Designing a minibinder for a peptidase M15C domain

The binder covers a patch of a peptidase M15C domain-containing protein made of a short helix, neighbouring strands and a long loop rich in lysine and arginine. It is a 67-residue minibinder that meets this surface with two helices and a C-terminal tail.

Target sequence: MVGSTDCIHKYGEPIPAMERKWLRLWDVPEAINKELPVIPNKIYCNRDLIAPLENAFWNIISNCLQEEIKTWDGCFNIRLKRGGKTWSLHSWAIAIDINAAWNGLGKEPQMSKELVKCFTDAGFDWGGTWTRKDGMHFQLKQI

Starting binder: DLAEIFLRMIFYAEERIEELEEELEKDPDDEQYQYQLASTQSRLADDLFYYESEKNGTLFEGFFDNN

Predicted structure:
Amino acid sequence: MVGSTDCIHKYGEPIPAMERKWLRLWDVPEAINKELPVIPNKIYCNRDLIAPLENAFWNIISNCLQEEIKTWDGCFNIRLKRGGKTWSLHSWAIAIDINAAWNGLGKEPQMSKELVKCFTDAGFDWGGTWTRKDGMHFQLKQI
Amino acid sequence: DLAEIFLRMIFYAEERIEELEEELEKDPDDEQYQYQLASTQSRLADDLFYYESEKNGTLFEGFFDNN
């Protein structure tokens, strides 16, 4: 599983130099936005996230799971976790949150197996299987 | 030292804001720079709050309890 050490190795510390090199304002294809109106038209994210995330969105559409995405809850957010000892992977914009209101940290996830598979087939790891469950959270499996 | 980390983040956020404001003087309608400026300003506000909280001893470990 990708961790903050892996991200520092590839992308560097989450500082302006990292943003300039790796983050882009991605224009989500109009065809996706028409099917998934909850998804922003533009997503500020790591360029490594673009293809996997687009594929996950097409998987959702292809499996007719549009109604299962209730909210888009973020991507890029530079923040510390674990008492200030490590960076959240959102600090490199290689993670996203969806359906946050139903999937609070440490709570049993409310996500169908089919929706999760749309992301895991597209190269994501899901936080809902972790010891401290984070059911809203998906992150790149490899960088 | 956590306070030193927040001070570095404040410094970098202020540097980035200055850069973005200079770019937006050249092209005020650039959507990428507009989004980056707003995001960095929000982050600066958070980092200032965290720095003050750490300096005053009010920042708890659970405050960052997320993934």

All structures and outcomes here are computed predictions, plausible but untested by experiment. Each candidate is compared with the parent sequence, the best design up to that point. Target residues are marked as such, and all others belong to the binder.

1. What's the verdict on F64L+N66P? Result: Neutral, with predicted binding about the same. In the tail, F64 lies against target L80, K81 and G84, whereas leucine lies against target K81 and R82. Proline turns a glancing contact into packing with target R82 and L105. The contacts shift without evident gain, and the parent stays.

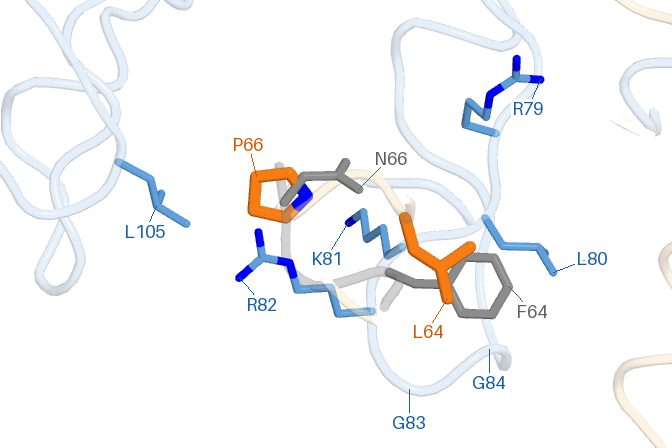
F64L+N66P near target L80, K81, R82 and L105, with old side chains gray, new ones orange and target residues blue. These views use one predicted model apiece and draw its polar contacts as dashes; a bond that most other predictions lack is treated as absent in the text.

2. Is L2Y+S39H+D65A predicted to strengthen or weaken binding? Result: Predicted to strengthen it greatly. In helix 1, L2 only grazes the target loop, but tyrosine rests on target L80 and K85 and hydrogen-bonds to the target G84 backbone. H39, in helix 2, packs and hydrogen-bonds with target F76. Where D65 had no steady contact, A65 pairs backbone to backbone with target L80 and R82. Any of these could contribute, and this candidate becomes the parent sequence.

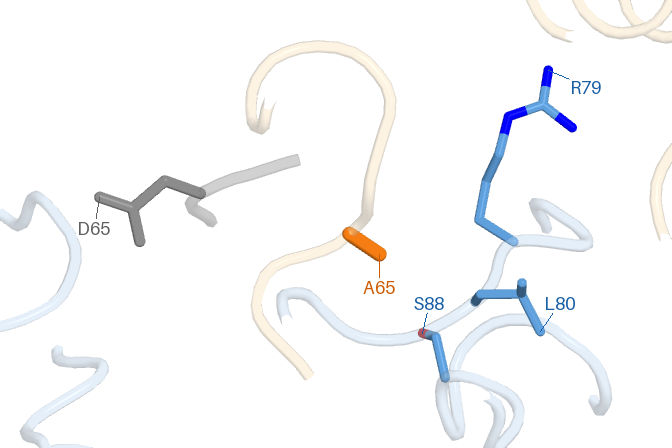
D65A beside target R79, L80 and S88, with the old binder overlaid on the new pose.

3. Does G62E+N66P reduce the binder's hold on the target? Result: No, the modelled hold is essentially unaffected. Like glycine, E62 only brushes target R82, forming no salt bridge. Proline keeps contact with target L105 but gives up asparagine's hydrogen bond to target R82 and its contact with target D134. Neither mutation is kept.

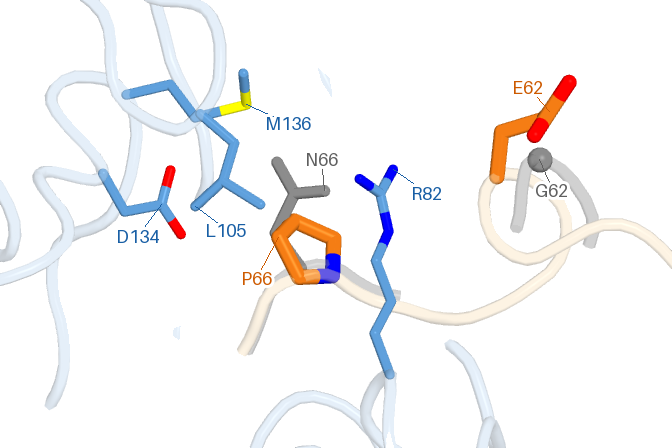
G62E+N66P near target R82, L105 and D134.

4. Does D1Y+M9R+Q36M gain or lose affinity? Result: It loses much of its predicted affinity. No reliable pose emerges, so the new contacts are unknown. In the parent, D1 grazes target K85, M9 sits on target I78 and W87, and Q36 meets target Y44. A charge on the nonpolar site under M9 is a plausible cause, though it is not tested alone.

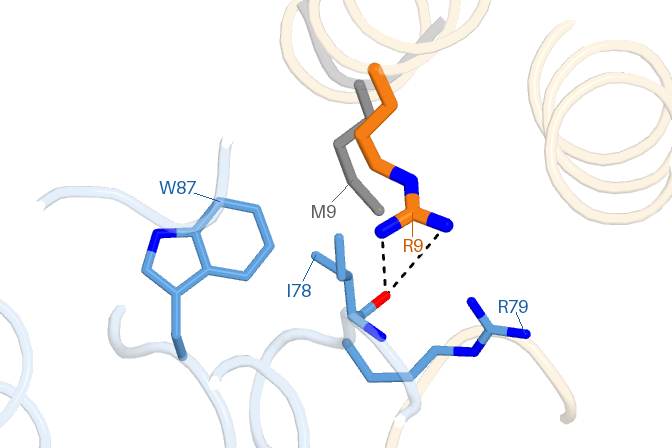
M9R beside target I78, R79 and W87.

5. What's the verdict on R16F+N66P? Result: Favourable, as predicted binding improves. R16, in helix 1, forms a salt bridge with target E19 but lies near the like charge of target R20. Phenylalanine keeps the packing on target P16 without that repulsion. P66 again retains contact with target L105. Since both earlier N66P candidates were neutral, R16F is the likelier contributor. Both mutations enter the parent sequence.

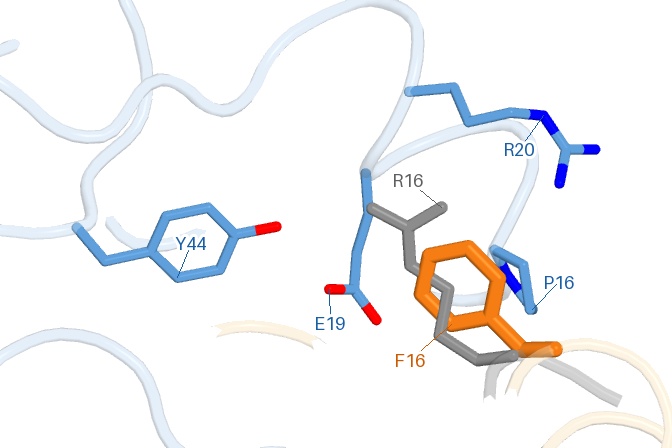
R16F beside target P16, E19 and R20.

6. Is Q32K+F64E+A65D predicted to strengthen or weaken binding? Result: Predicted to weaken it. In helix 2, K32 loses glutamine's hydrogen bond to the target L25 backbone and brings positive charge near target R24. E64 abandons the packing on target L80, K81 and R82, and D65 loses the backbone pairing. Acidic residues seem to gain little here merely from being near a basic loop.

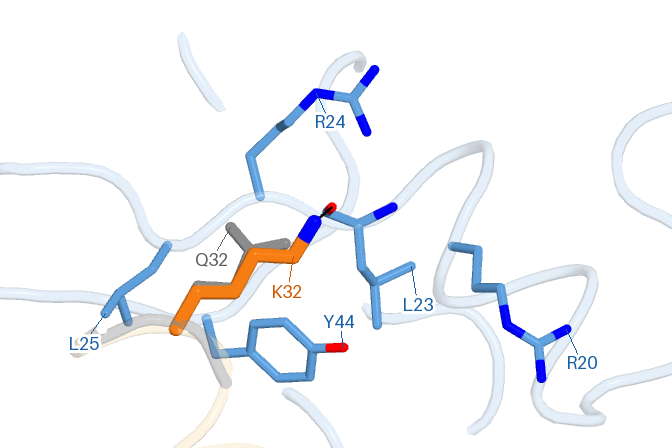
Q32K beside target R24, L25 and Y44.

7. Does Y2H+A65E loosen the binder's hold? Result: Yes, the modelled hold is reduced. Histidine keeps the hydrogen bond to target G84 but not tyrosine's packing on target L80 and K85. E65 preserves the backbone pairing and adds contact with target R79 and S88. The visible loss is at position 2, suggesting that the larger ring matters.

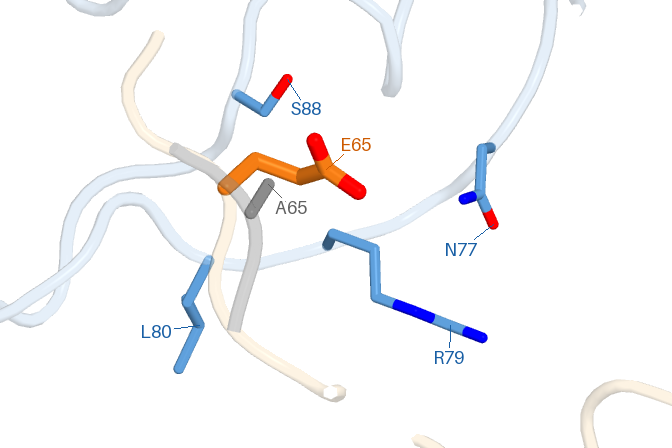
A65E beside target R79, L80 and S88.

8. Does F6Y+F64K gain or lose affinity? Result: It loses predicted affinity. Y6, in helix 1, drops phenylalanine's faint contact with target L80. K64 finds no steady partner, and neighbouring A65 loses its backbone hydrogen bonds to target L80 and R82. Nonpolar packing at position 64 may help hold the tail in place.

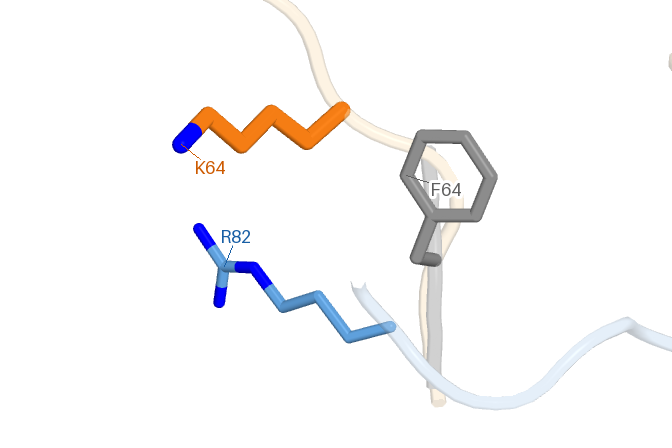
F64K near target R82, with the old binder overlaid on the new pose.

9. What's the verdict on H39S+Y50L? Result: Favourable, with stronger predicted binding. Both positions are in helix 2. Restoring serine reduces the packing on target F76 to a light touch, while L50 just reaches target R79, where tyrosine had no steady contact. These contacts do not explain the gain. The candidate becomes the parent sequence.

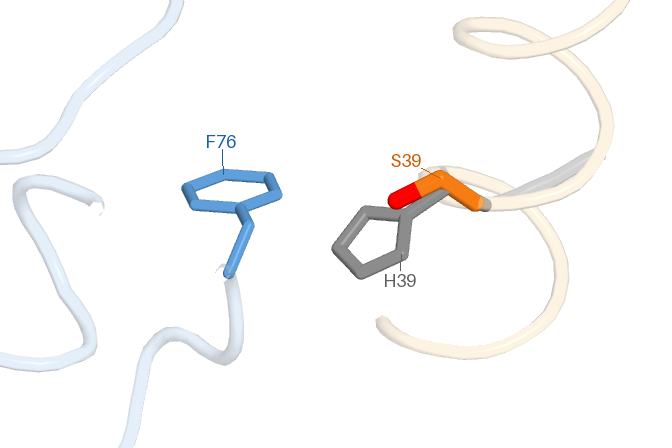
H39S beside target F76.

10. Is R43Q+L48Q predicted to strengthen or weaken binding? Result: Neither; predicted binding stays about the same. In helix 2, Q43 trades arginine's salt bridge with target E19 for a hydrogen bond to the target I78 backbone, and still rests against that residue. The exchange may be roughly even. Position 48 has no steady target contact either way, and the parent stays.

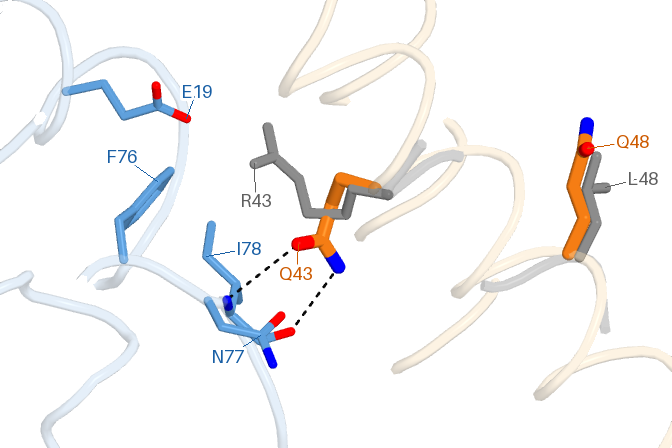
R43Q+L48Q, with target E19, F76 and I78.

11. Does Y12R+L50I reduce the binder's hold? Result: Yes, the modelled hold is greatly reduced. In helix 1, arginine touches target I15 and P16 just as tyrosine does, and I50 loses only a slight contact with target R79. A charge beside nonpolar residues, or a beta-branched residue in a helix, could be costly, but the contacts alone do not account for so large a drop.

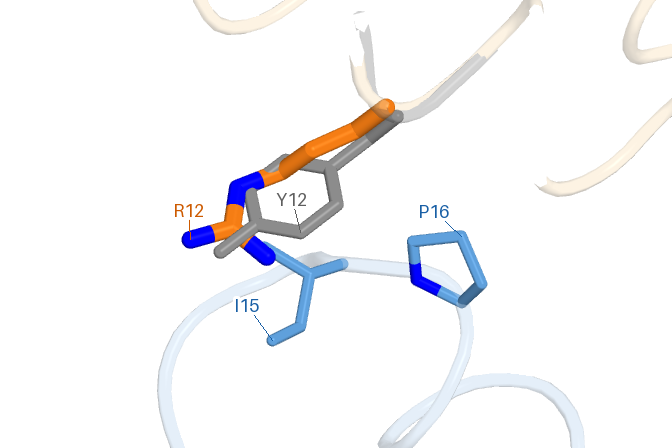
Y12R beside target I15 and P16.

12. Does S39H+R43Q gain or lose affinity? Result: Neither; predicted affinity is about the same. Histidine restores packing on target F76, and Q43 again swaps the salt bridge with target E19 for a hydrogen bond to the target I78 backbone. The extra contact at position 39 brings no evident benefit, and neither mutation is kept.

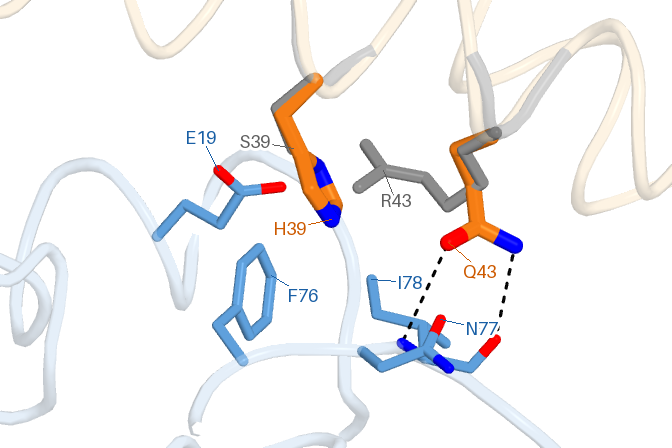
S39H+R43Q beside target E19, F76 and I78.

13. What's the verdict on D1W+F64D? Result: Unfavourable, with much weaker predicted binding. At the N-terminus, tryptophan settles on target K85, which aspartate only grazed. D64, however, loses the packing on target L80, K81 and R82 and the backbone hydrogen bond to target R82. Binder I5 also leaves target L80 and K85. As with glutamate and lysine, a charge at position 64 is the likely problem.

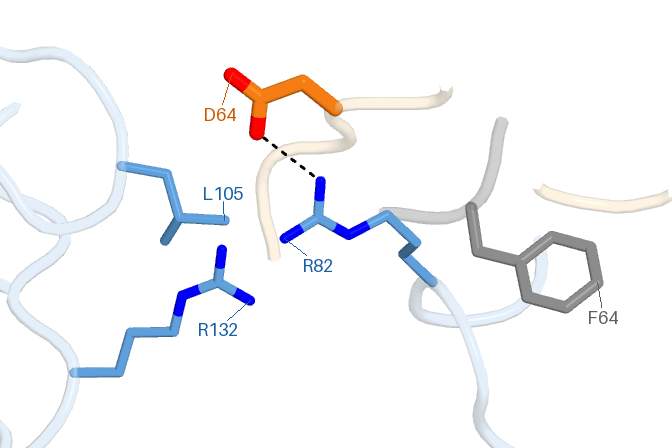
F64D near target R82, L105 and R132, with the old binder overlaid on the new pose.

14. Is M9L+F16R+A65D predicted to strengthen or weaken binding? Result: Predicted to weaken it greatly. L9 keeps methionine's contact with target W87. Arginine at 16 still meets target P16 but brings back the like charge beside target R20. D65 retains the backbone pairing this time, exchanging contact with target R79 for a hydrogen bond to target S88. Repulsion at position 16 may contribute, though no mutation is isolated.

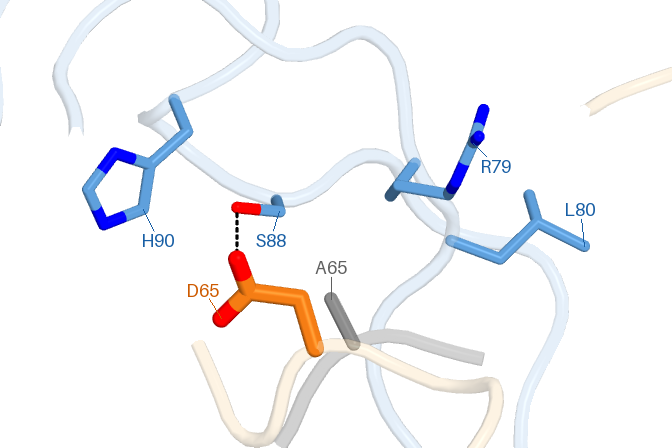
A65D beside target R79, L80 and S88.

15. Does D1E+F16W+E61Q loosen the binder's hold? Result: No, the modelled hold is about the same. E1 gains a salt bridge with target K85, and W16 covers target R20 as well as P16. In the tail, Q61 keeps the hydrogen bond to the target G83 backbone but loses packing on target R82. Another aromatic appears acceptable at position 16, but the parent stays.

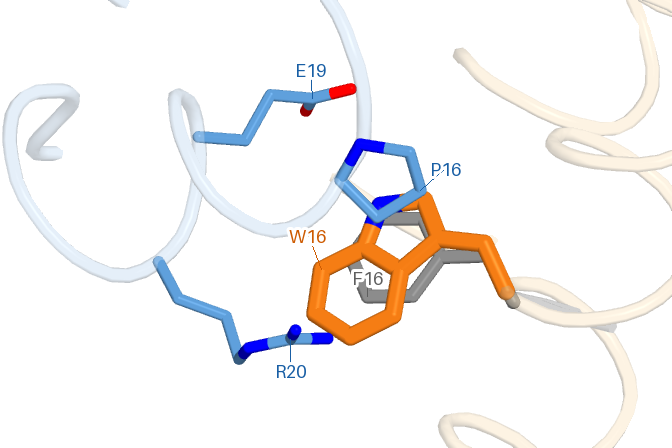
F16W beside target P16, E19 and R20.

16. Does Y12N+S39H gain or lose affinity? Result: Neither; predicted affinity hardly changes. Asparagine maintains tyrosine's contacts with target I15 and P16, and H39 again leans on target F76. Position 12 therefore seems not to need a ring, and any difficulty with arginine there may lie in its charge or length. Neither mutation is kept.

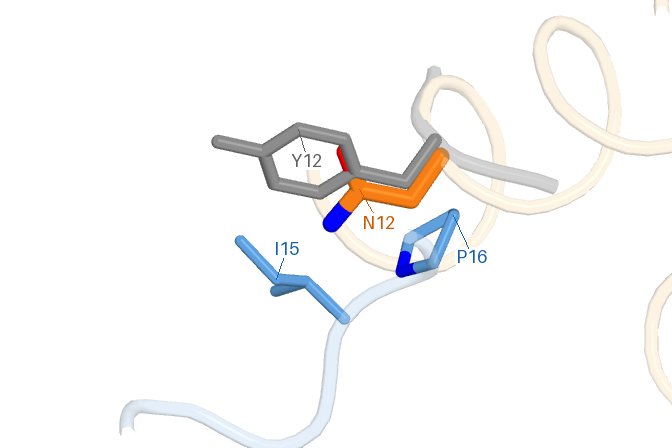
Y12N beside target I15 and P16.

17. What's the verdict on F16I+E19R+F64Y? Result: Unfavourable, as predicted binding is far weaker. The complex cannot be placed with confidence. In the parent, binder E19 in helix 1 forms a salt bridge with target R20, so arginine could turn attraction into repulsion. The phenylalanines resting on target P16 and the long loop change too, leaving the cause uncertain.

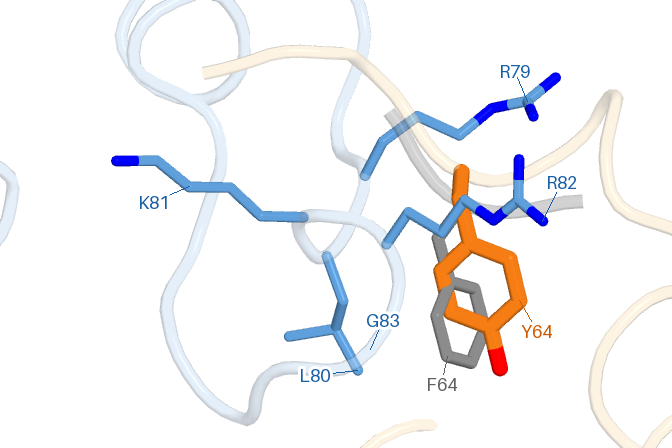
F64Y beside target L80, K81 and R82.

18. Is Y2N+S39F+E61Y predicted to strengthen or weaken binding? Result: Predicted to weaken it greatly. N2 only skims target L80 and G84, losing tyrosine's packing and hydrogen bond. F39 adds packing on target Y44 and F76, but binder Y35 leaves target Y44. Y61 stays against target R82 without the hydrogen bond to target G83. The drop is consistent with Y2 being an anchor, although the other mutations may share in it.

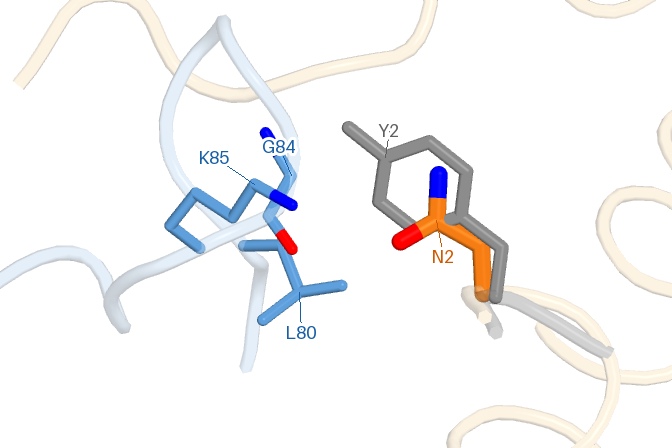
Y2N beside target L80, G84 and K85.

19. Does F60K+F64L reduce the binder's hold? Result: No, the modelled hold is essentially unaffected. Position 60, in the tail, makes no steady target contact with either residue. L64 keeps the packing on target L80 and R82 and the backbone hydrogen bond to target R82. Leucine again appears an adequate substitute for phenylalanine, and the parent stays.

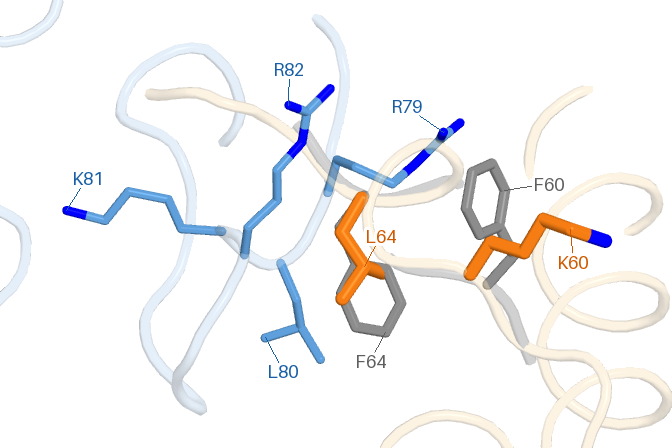
F60K+F64L, with target L80, K81 and R82.

The best design is candidate 9, which differs from the start by L2Y+R16F+Y50L+D65A+N66P. It is predicted to bind far better than the starting binder, with a confidently modelled interface.

Final binder: DYAEIFLRMIFYAEEFIEELEEELEKDPDDEQYQYQLASTQSRLADDLFLYESEKNGTLFEGFFAPN

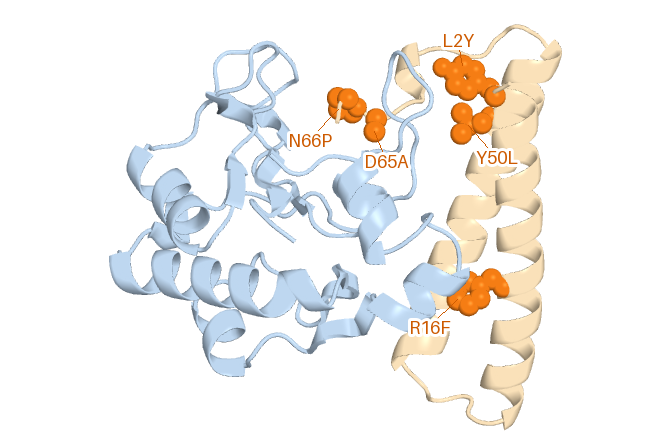
The whole final complex, with the target pale blue, the binder pale orange and side chains that differ from the start as orange spheres.

The predictions favour a binder that grips the target's long loop with both helix 1 and the tail. Tyrosine at position 2 supplies packing and a hydrogen bond, while I5 and M9 cover target W87. Position 64 suits phenylalanine or leucine, and alanine at 65 accompanies backbone pairing with target L80 and R82.

Near target P16 and R20, the favoured residues are an aromatic at binder position 16 and glutamate at 19. In helix 2, Q32, Y35 and Q36 cover target L25 and Y44, and arginine or glutamine at 43 meets target I78. Serine suffices at 39. Leucine at 50 is retained, though its role is unexplained.

The predictions argue against charge at position 64, smaller polar residues at 2, acidic residues at 65, and positive charge beside target R20 or R24. Arginine at 9 or 12 is also suspect. Because every candidate combines mutations, these preferences remain inferences, best supported where a pattern recurs, as at positions 2 and 64.